Interviewer: The target is methylated-DNA--protein-cysteine methyltransferase from Methanocaldococcus jannaschii: MIIQIEEYFIGMIFKGNQLVRNTIPLRREEIFNFMDGEVVSNPEDEHLKVAEIILKLYFAEIDDKKVRELISYKLEVPEFTKKVLDIVKDIEFGKTLTYGDIAKKLNTSPRAVGMALKRNPLPLIIPCHRVVAKNSLGGYSYGLDKKKFILERERLNMVSFKFNKVY

The starting binder is a nanobody, numbered sequentially along its chain: DVQLVESGGGLVQAGGSLRLSCAASGFTPSDYYMYWGRQAPGKGREWVSGISDPLDLKAYASSVKGRFTISRDNAKNTLYLQMNNLKPEDTALYYCARLDLGPYSDTLYWGQGTQVTVSS

Predicted starting complex, target first:
Amino acid sequence: MIIQIEEYFIGMIFKGNQLVRNTIPLRREEIFNFMDGEVVSNPEDEHLKVAEIILKLYFAEIDDKKVRELISYKLEVPEFTKKVLDIVKDIEFGKTLTYGDIAKKLNTSPRAVGMALKRNPLPLIIPCHRVVAKNSLGGYSYGLDKKKFILERERLNMVSFKFNKVY
Amino acid sequence: DVQLVESGGGLVQAGGSLRLSCAASGFTPSDYYMYWGRQAPGKGREWVSGISDPLDLKAYASSVKGRFTISRDNAKNTLYLQMNNLKPEDTALYYCARLDLGPYSDTLYWGQGTQVTVSS
Repeated sequence: MIIQIEEYFIGMIFKGNQLVRNTIPLRREEIFNFMDGEVVSNPEDEHLKVAEIILKLYFAEIDDKKVRELISYKLEVPEFTKKVLDIVKDIEFGKTLTYGDIAKKLNTSPRAVGMALKRNPLPLIIPCHRVVAKNSLGGYSYGLDKKKFILERERLNMVSFKFNKVY
Repeated sequence: DVQLVESGGGLVQAGGSLRLSCAASGFTPSDYYMYWGRQAPGKGREWVSGISDPLDLKAYASSVKGRFTISRDNAKNTLYLQMNNLKPEDTALYYCARLDLGPYSDTLYWGQGTQVTVSS
């Protein structure tokens, strides 16, 4: 299903009440490159809530750790990909790791990590955008402009979450 | 030498407007994440607004959203906070800050502040 909120379109696939795949929020001209389906005119409240949460994640307005407690989802990926994504879940909001950092933890190559990250069915919910190359952004299935936007928004908003605790 | 010098504060009636400036020296503010914070009497310092680099993404505390606008002028190396529809609760010492990014921790470099007082 595809849900529109303002100018953004969010694709989602559910199995029962469990989210199994989503897109990041995209413009109308982009969404059908990533997910087939019809835009739902009157979405059920449950589905609209999940779409609204994904939009908040995209604008770095909510903590991804809280979202994983609030959303019913199922991660259906090969075991190696699951190991990579489990490390990615621990990358803190506004922070990054390199492909090499994860590769060392799993005794594998950075290329294998990158390939596993491309299989992430739950972008933003599992923050694969927080994995970068040593001297560049690396890759991103939705394009580097989106990766750059998400990372800059997270870092910008990270200070607001910590501002009152530090001072 | 890095310096941040805030100005444009003053006494204003509720509903009025002020424009704060933060003059930067020793660095180019458009190359950094920049922030405004404030500290009301008897309270901790709170975040007000920020602007990112290089995309100039802007963020605001919910209490000021729709009333305050962060911007910068690259030609003048100056960060601004346009404050409209001011309220007595906006009374505070306002600071600008530069975010210094690190691999393990980020730090803020603060200016000296400019006082804003909003009378009812």

Where do they meet?

Designer: Mainly along a helical stretch of the target from Lys148 to Asn164, and at its loop residue Lys95. The binder's CDR2 lies against target Glu152 and its neighbors, CDR1 covers target Leu156, and CDR3 and the framework surround target Phe163. These structures are computed, and every verdict on binding comes from a predicted score, not a measurement.

Interviewer: With that binder as the template, what do Tyr33Asn and Ile51Tyr do?

Designer: Predicted affinity falls sharply. In the template, Tyr33 rests against target Glu152, Arg155 and Leu156, while Ile51 only grazes Leu156. The candidate has no reliable pose, so I cannot separate the loss of one ring from the addition of another.

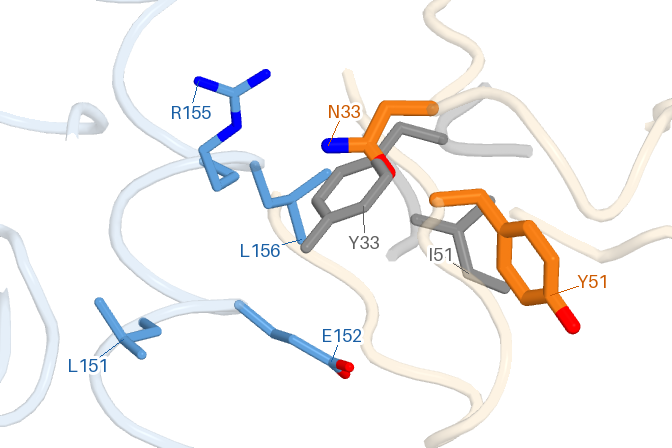
Tyr33Asn and Ile51Tyr near target Glu152, Arg155 and Leu156, with old side chains gray, new ones orange and target residues blue. Dashes in these pictures mark polar contacts in a single prediction; a bond that most other predictions lack is treated as absent in the text.

Interviewer: What about Asp53Pro, Pro54Ser, Lys58Thr and Leu101Met?

Designer: Predicted affinity rises, and this candidate becomes the template. Pro53 sits against target Glu152, which the aspartate hardly reaches. Ser54 replaces proline's packing against target Lys148 with a hydrogen bond, and its backbone bonds to Glu152. Binder positions 58 and 101 keep their respective contacts with target Arg153 and Arg155. Adding hydrogen bonds and removing a negative charge near a glutamate may both help, but no single change can take the credit.

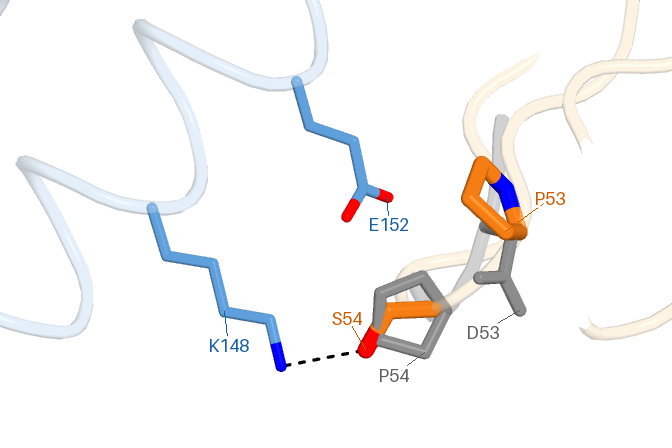
Pro54Ser and Asp53Pro beside target Lys148 and Glu152.

Interviewer: How do Tyr33Leu, Ser54Asn, Leu55Ser and Met101Asp fare?

Designer: They score far below the template, with no dependable pose. Leu55 normally lies against target Lys148, Phe149 and Glu152, while Tyr33 and Met101 both touch target Arg155. Even charged side chains have carbon stems to pack against, and smaller or more polar replacements probably cover them poorly.

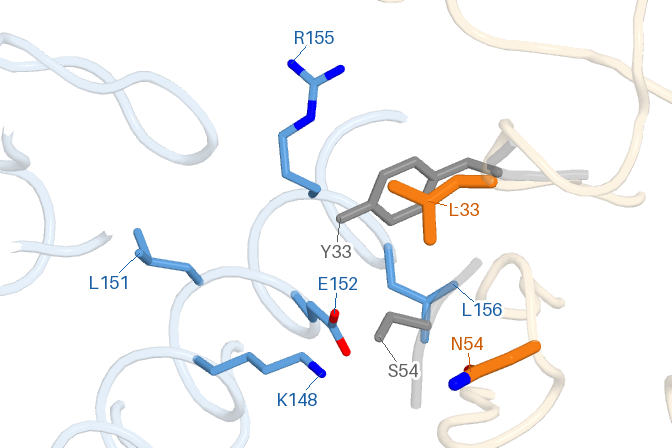
Tyr33Leu and Ser54Asn with target Lys148, Glu152, Arg155 and Leu156.

Interviewer: And Ser54Val with Leu55Glu?

Designer: Predicted affinity decreases greatly. Valine lacks the hydroxyl that bonds to target Lys148, and glutamate would bring a negative charge close to target Glu152. Either could matter, though the candidate's placement is too uncertain to tell.

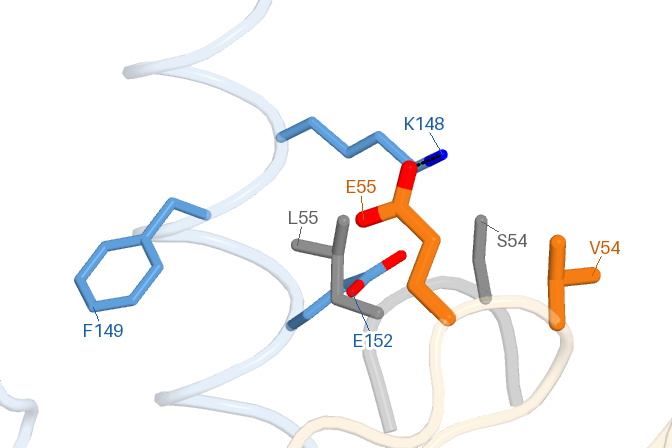
Leu55Glu and Ser54Val near target Lys148, Phe149 and Glu152.

Interviewer: What does Tyr33Asn do alone?

Designer: It is inferior by the score. Where tyrosine spans target Glu152, Arg155 and Leu156, asparagine only brushes the latter two. Binder Asp106 also loses a salt bridge to Arg155. Some contacts form elsewhere, but they apparently cannot replace the broad aromatic surface.

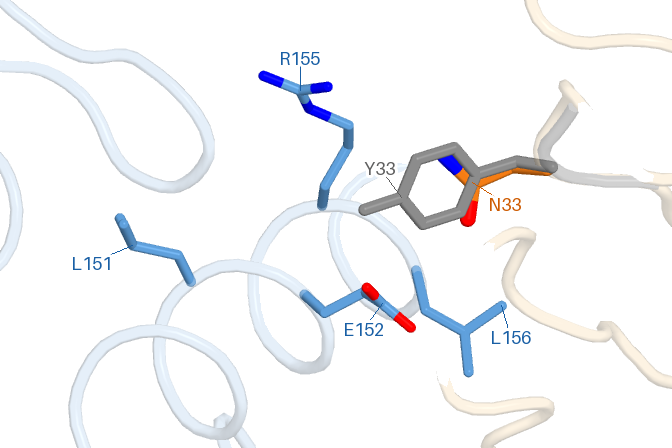
Tyr33Asn facing target Glu152, Arg155 and Leu156.

Interviewer: How about Asp56Gly and Ser105Ile?

Designer: Predicted affinity increases slightly, and both join the template. Binder position 56 scarcely touches target Glu152 before or after, and position 105 has no lasting target contact in either form. The contacts do not explain the gain.

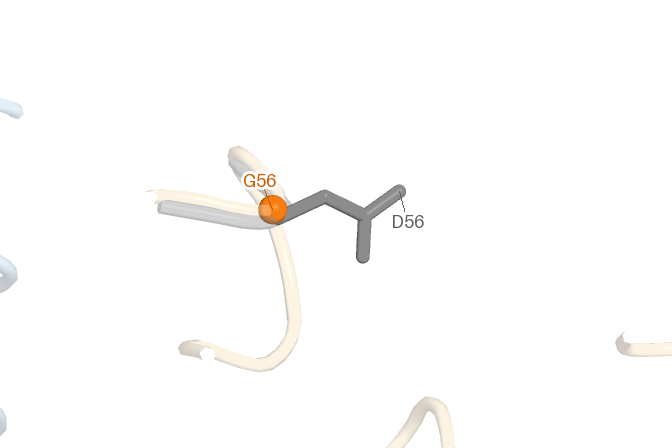
Asp56Gly, with no target residue close enough to be drawn.

Interviewer: What happens with Ser52Lys, Ser54Gln, Asp106Trp and Leu108Glu?

Designer: The candidate scores far below the template and cannot be placed with confidence. The changes replace the serines that bond to target Glu152 and Lys148, remove the charge that pairs with target Lys95, and put an acid where leucine meets target Phe163. Any of these could contribute.

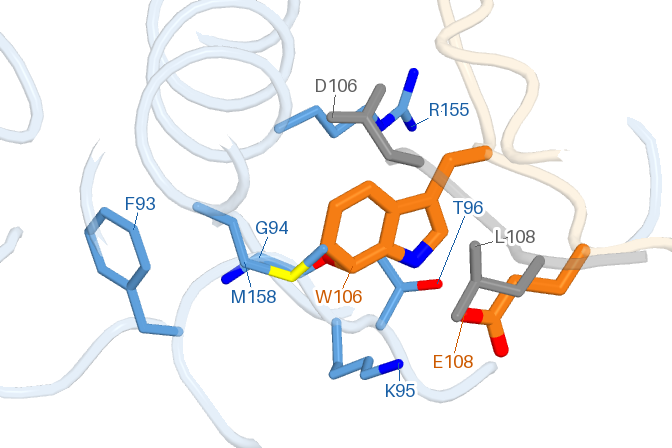
Asp106Trp and Leu108Glu, with the old binder laid onto the new pose, near target Lys95, Arg155 and Met158.

Interviewer: And with Tyr33Asn, Leu55Asp, Leu57Met and Ile105Ser?

Designer: There is a large fall in predicted affinity, and no trustworthy pose. Tyr33Asn is already unfavorable alone. The template's Leu55 and Leu57 both cover target Phe149 and Glu152, so an aspartate there may add to the harm. The individual effects of the other changes remain unknown.

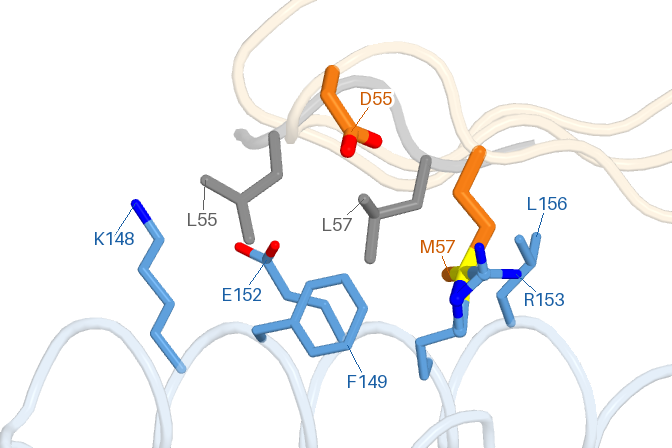
Leu57Met and Leu55Asp beside target Lys148, Phe149, Glu152 and Arg153.

Interviewer: Where does Ser30Gly rank?

Designer: About level with the template, which keeps its serine. Neither residue makes steady contact from this CDR1 position. Elsewhere, binder Trp110 gains contact with target Tyr167 and binder Arg45 loses target Phe163, among shifts with no clear net effect.

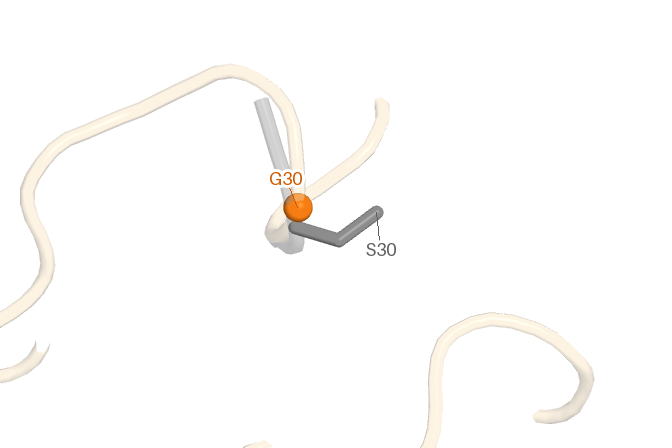
Ser30Gly, with no target residue within drawing distance.

Interviewer: What about Ala59Gln?

Designer: Predicted affinity is essentially unchanged, so alanine stays. Glutamine keeps alanine's contact with target Leu156, reaches target Asn157 and hydrogen-bonds to target Ser160. The cost of taking a polar group out of water may offset those additions.

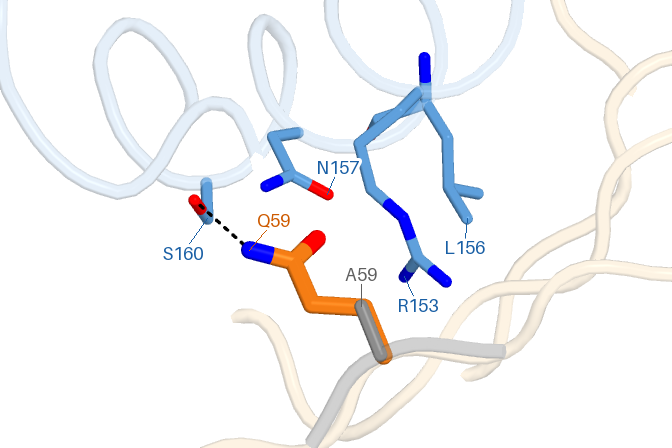
Ala59Gln among target Leu156, Asn157 and Ser160.

Interviewer: How do Ser52Gln and Leu108Phe compare?

Designer: The pair is far inferior by the score. In the template, Ser52 hydrogen-bonds to target Glu152 and Leu108 leans on target Phe163. Both replacements are larger, so crowding is plausible, but there is no firm pose to show it.

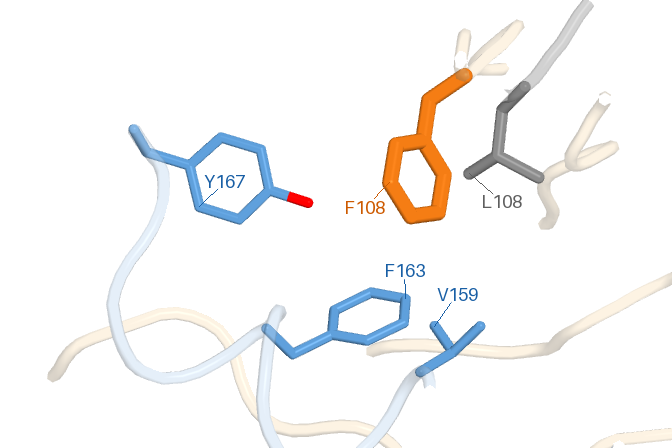
Leu108Phe near target Val159, Phe163 and Tyr167.

Interviewer: And Leu108Tyr by itself?

Designer: Predicted affinity decreases. Tyrosine meets target Val166 and Tyr167 instead of Phe163. Farther away, binder Tyr33 loses target Glu152, and binder Tyr35 loses its hydrogen bond to the backbone of target Leu156. The bigger ring seems to shift the binder away from its central contacts.

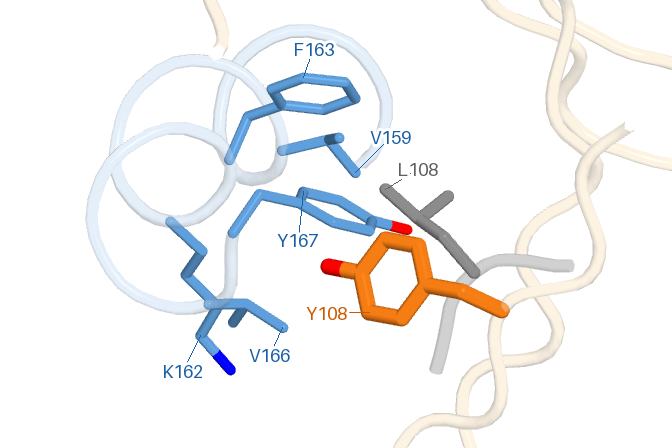
Leu108Tyr with target Phe163, Val166 and Tyr167.

Interviewer: What comes of Tyr33Leu with Leu57Trp?

Designer: Predicted affinity falls steeply, and the pose is unresolved. Leucine may not match tyrosine's reach across the target helix, while tryptophan may be too bulky where Leu57 meets target Phe149, Glu152 and Arg153. Hydrophobic character alone appears insufficient at one or both positions.

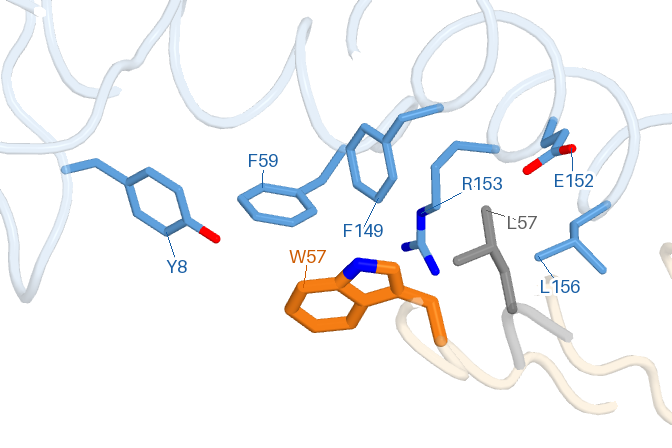
Leu57Trp beside target Phe149, Glu152, Arg153 and Leu156.

Interviewer: How does Gly50Ile fare?

Designer: It scores far below the template. Glycine hardly touches target Leu156, whereas isoleucine presses on both that residue and target Ser160. Binder Tyr35 then loses its packing and hydrogen bond with Leu156, bonding to the backbone of target Val159 instead. I infer that glycine leaves room for the helix to settle.

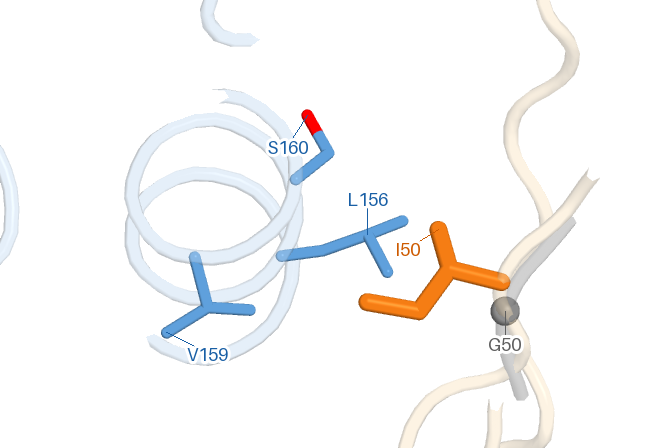
Gly50Ile next to target Leu156, Val159 and Ser160.

Interviewer: What about Pro53Asp, Ser54Val, Leu55Ile and Thr107Ile?

Designer: Predicted affinity decreases markedly, with no credible pose. An acid returns near target Glu152, the hydroxyl bonding to target Lys148 disappears, and the side chain against target Phe149 changes its branching. Binder Thr107 has no stable contact to lose, so I suspect the CDR2 changes, though none is isolated.

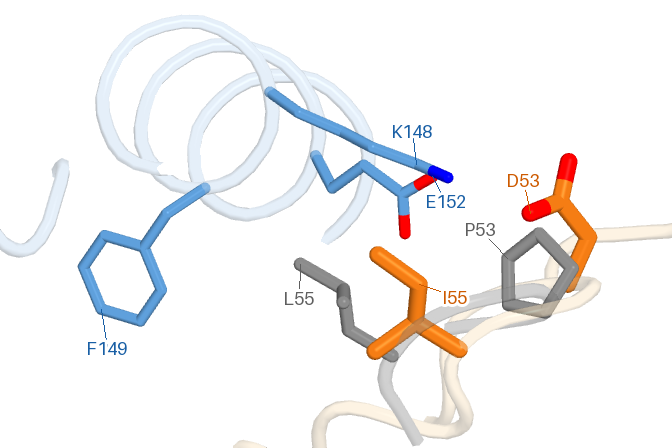
Leu55Ile and Pro53Asp near target Lys148, Phe149 and Glu152.

Interviewer: And Tyr35Val, Leu57Tyr, Ala59Met and Thr107Phe?

Designer: By the score, this candidate is greatly inferior, and its placement is uncertain. Valine cannot reproduce Tyr35's hydrogen bond to the backbone of target Leu156. The other changes all add bulk, including where Leu57 meets target Phe149. Their shares of the loss cannot be separated here.

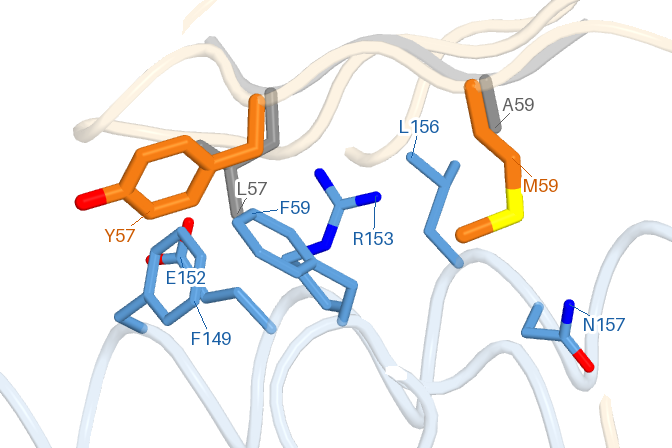
Leu57Tyr and Ala59Met with target Phe149, Arg153, Leu156 and Asn157.

Interviewer: What does Ala59Met do alone?

Designer: It scores slightly above the template and is carried forward. Methionine keeps the contact with target Leu156 and extends to target Val159. A flexible, nonpolar chain probably suits this hydrophobic patch better than short alanine or polar glutamine. That also suggests the previous candidate's loss involves its other changes.

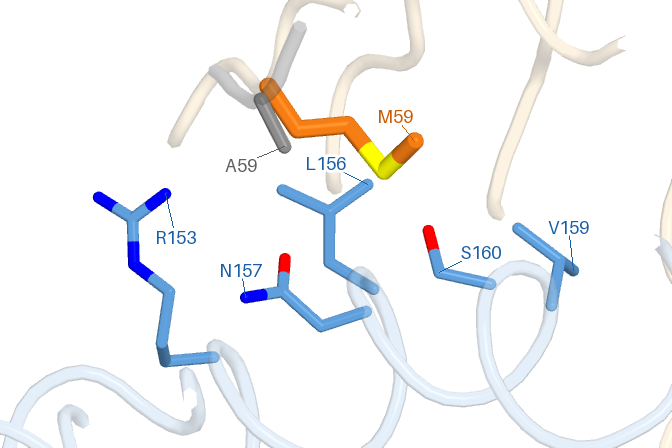
Ala59Met among target Leu156, Val159 and Ser160.

Interviewer: Which candidate ranks highest overall?

Designer: The one carrying Asp53Pro, Pro54Ser, Asp56Gly, Lys58Thr, Ala59Met, Leu101Met and Ser105Ile. It scores far above the starting binder and has a confidently predicted interface. Its sequence is: DVQLVESGGGLVQAGGSLRLSCAASGFTPSDYYMYWGRQAPGKGREWVSGISPSLGLTMYASSVKGRFTISRDNAKNTLYLQMNNLKPEDTALYYCARLDMGPYIDTLYWGQGTQVTVSS

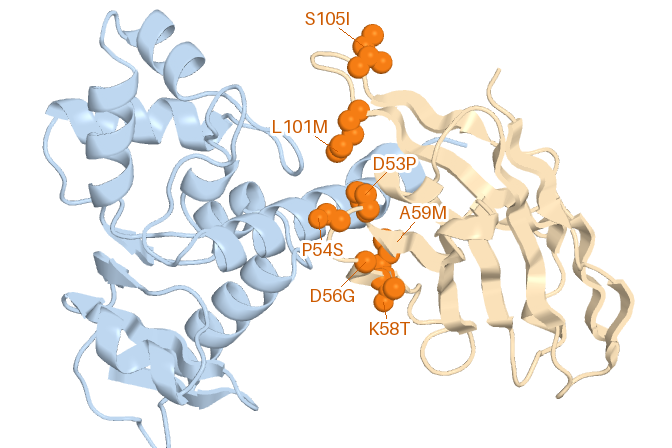
The whole final complex, with the target pale blue, the binder pale orange and side chains that differ from the start as orange spheres.

Interviewer: What does this target want from a binder?

Designer: The predictions favor a close fit around target Glu152 and Leu156. In the binder, that means a broad ring at Tyr33, room left by Gly50 and, more modestly, nonpolar reach from Met59. Leucine at 108 suits target Phe163 better than tyrosine does. Single changes support each of those preferences.

The modelled contacts and grouped changes suggest the rest. Binder Tyr35 bonds to the helix backbone, the small hydroxyl side chains of Ser52 and Ser54 engage target Glu152 and Lys148, and Leu55 and Leu57 cover target Phe149. Binder Asp106 supplies a negative charge for target Lys95.

The predictions argue against shrinking Tyr33 or adding bulk at binder positions 50 and 108. Less certainly, they disfavor enlarging the two serines or placing acids near target Glu152. Above all, they favor keeping the central contacts on the helix over gaining new ones that displace them.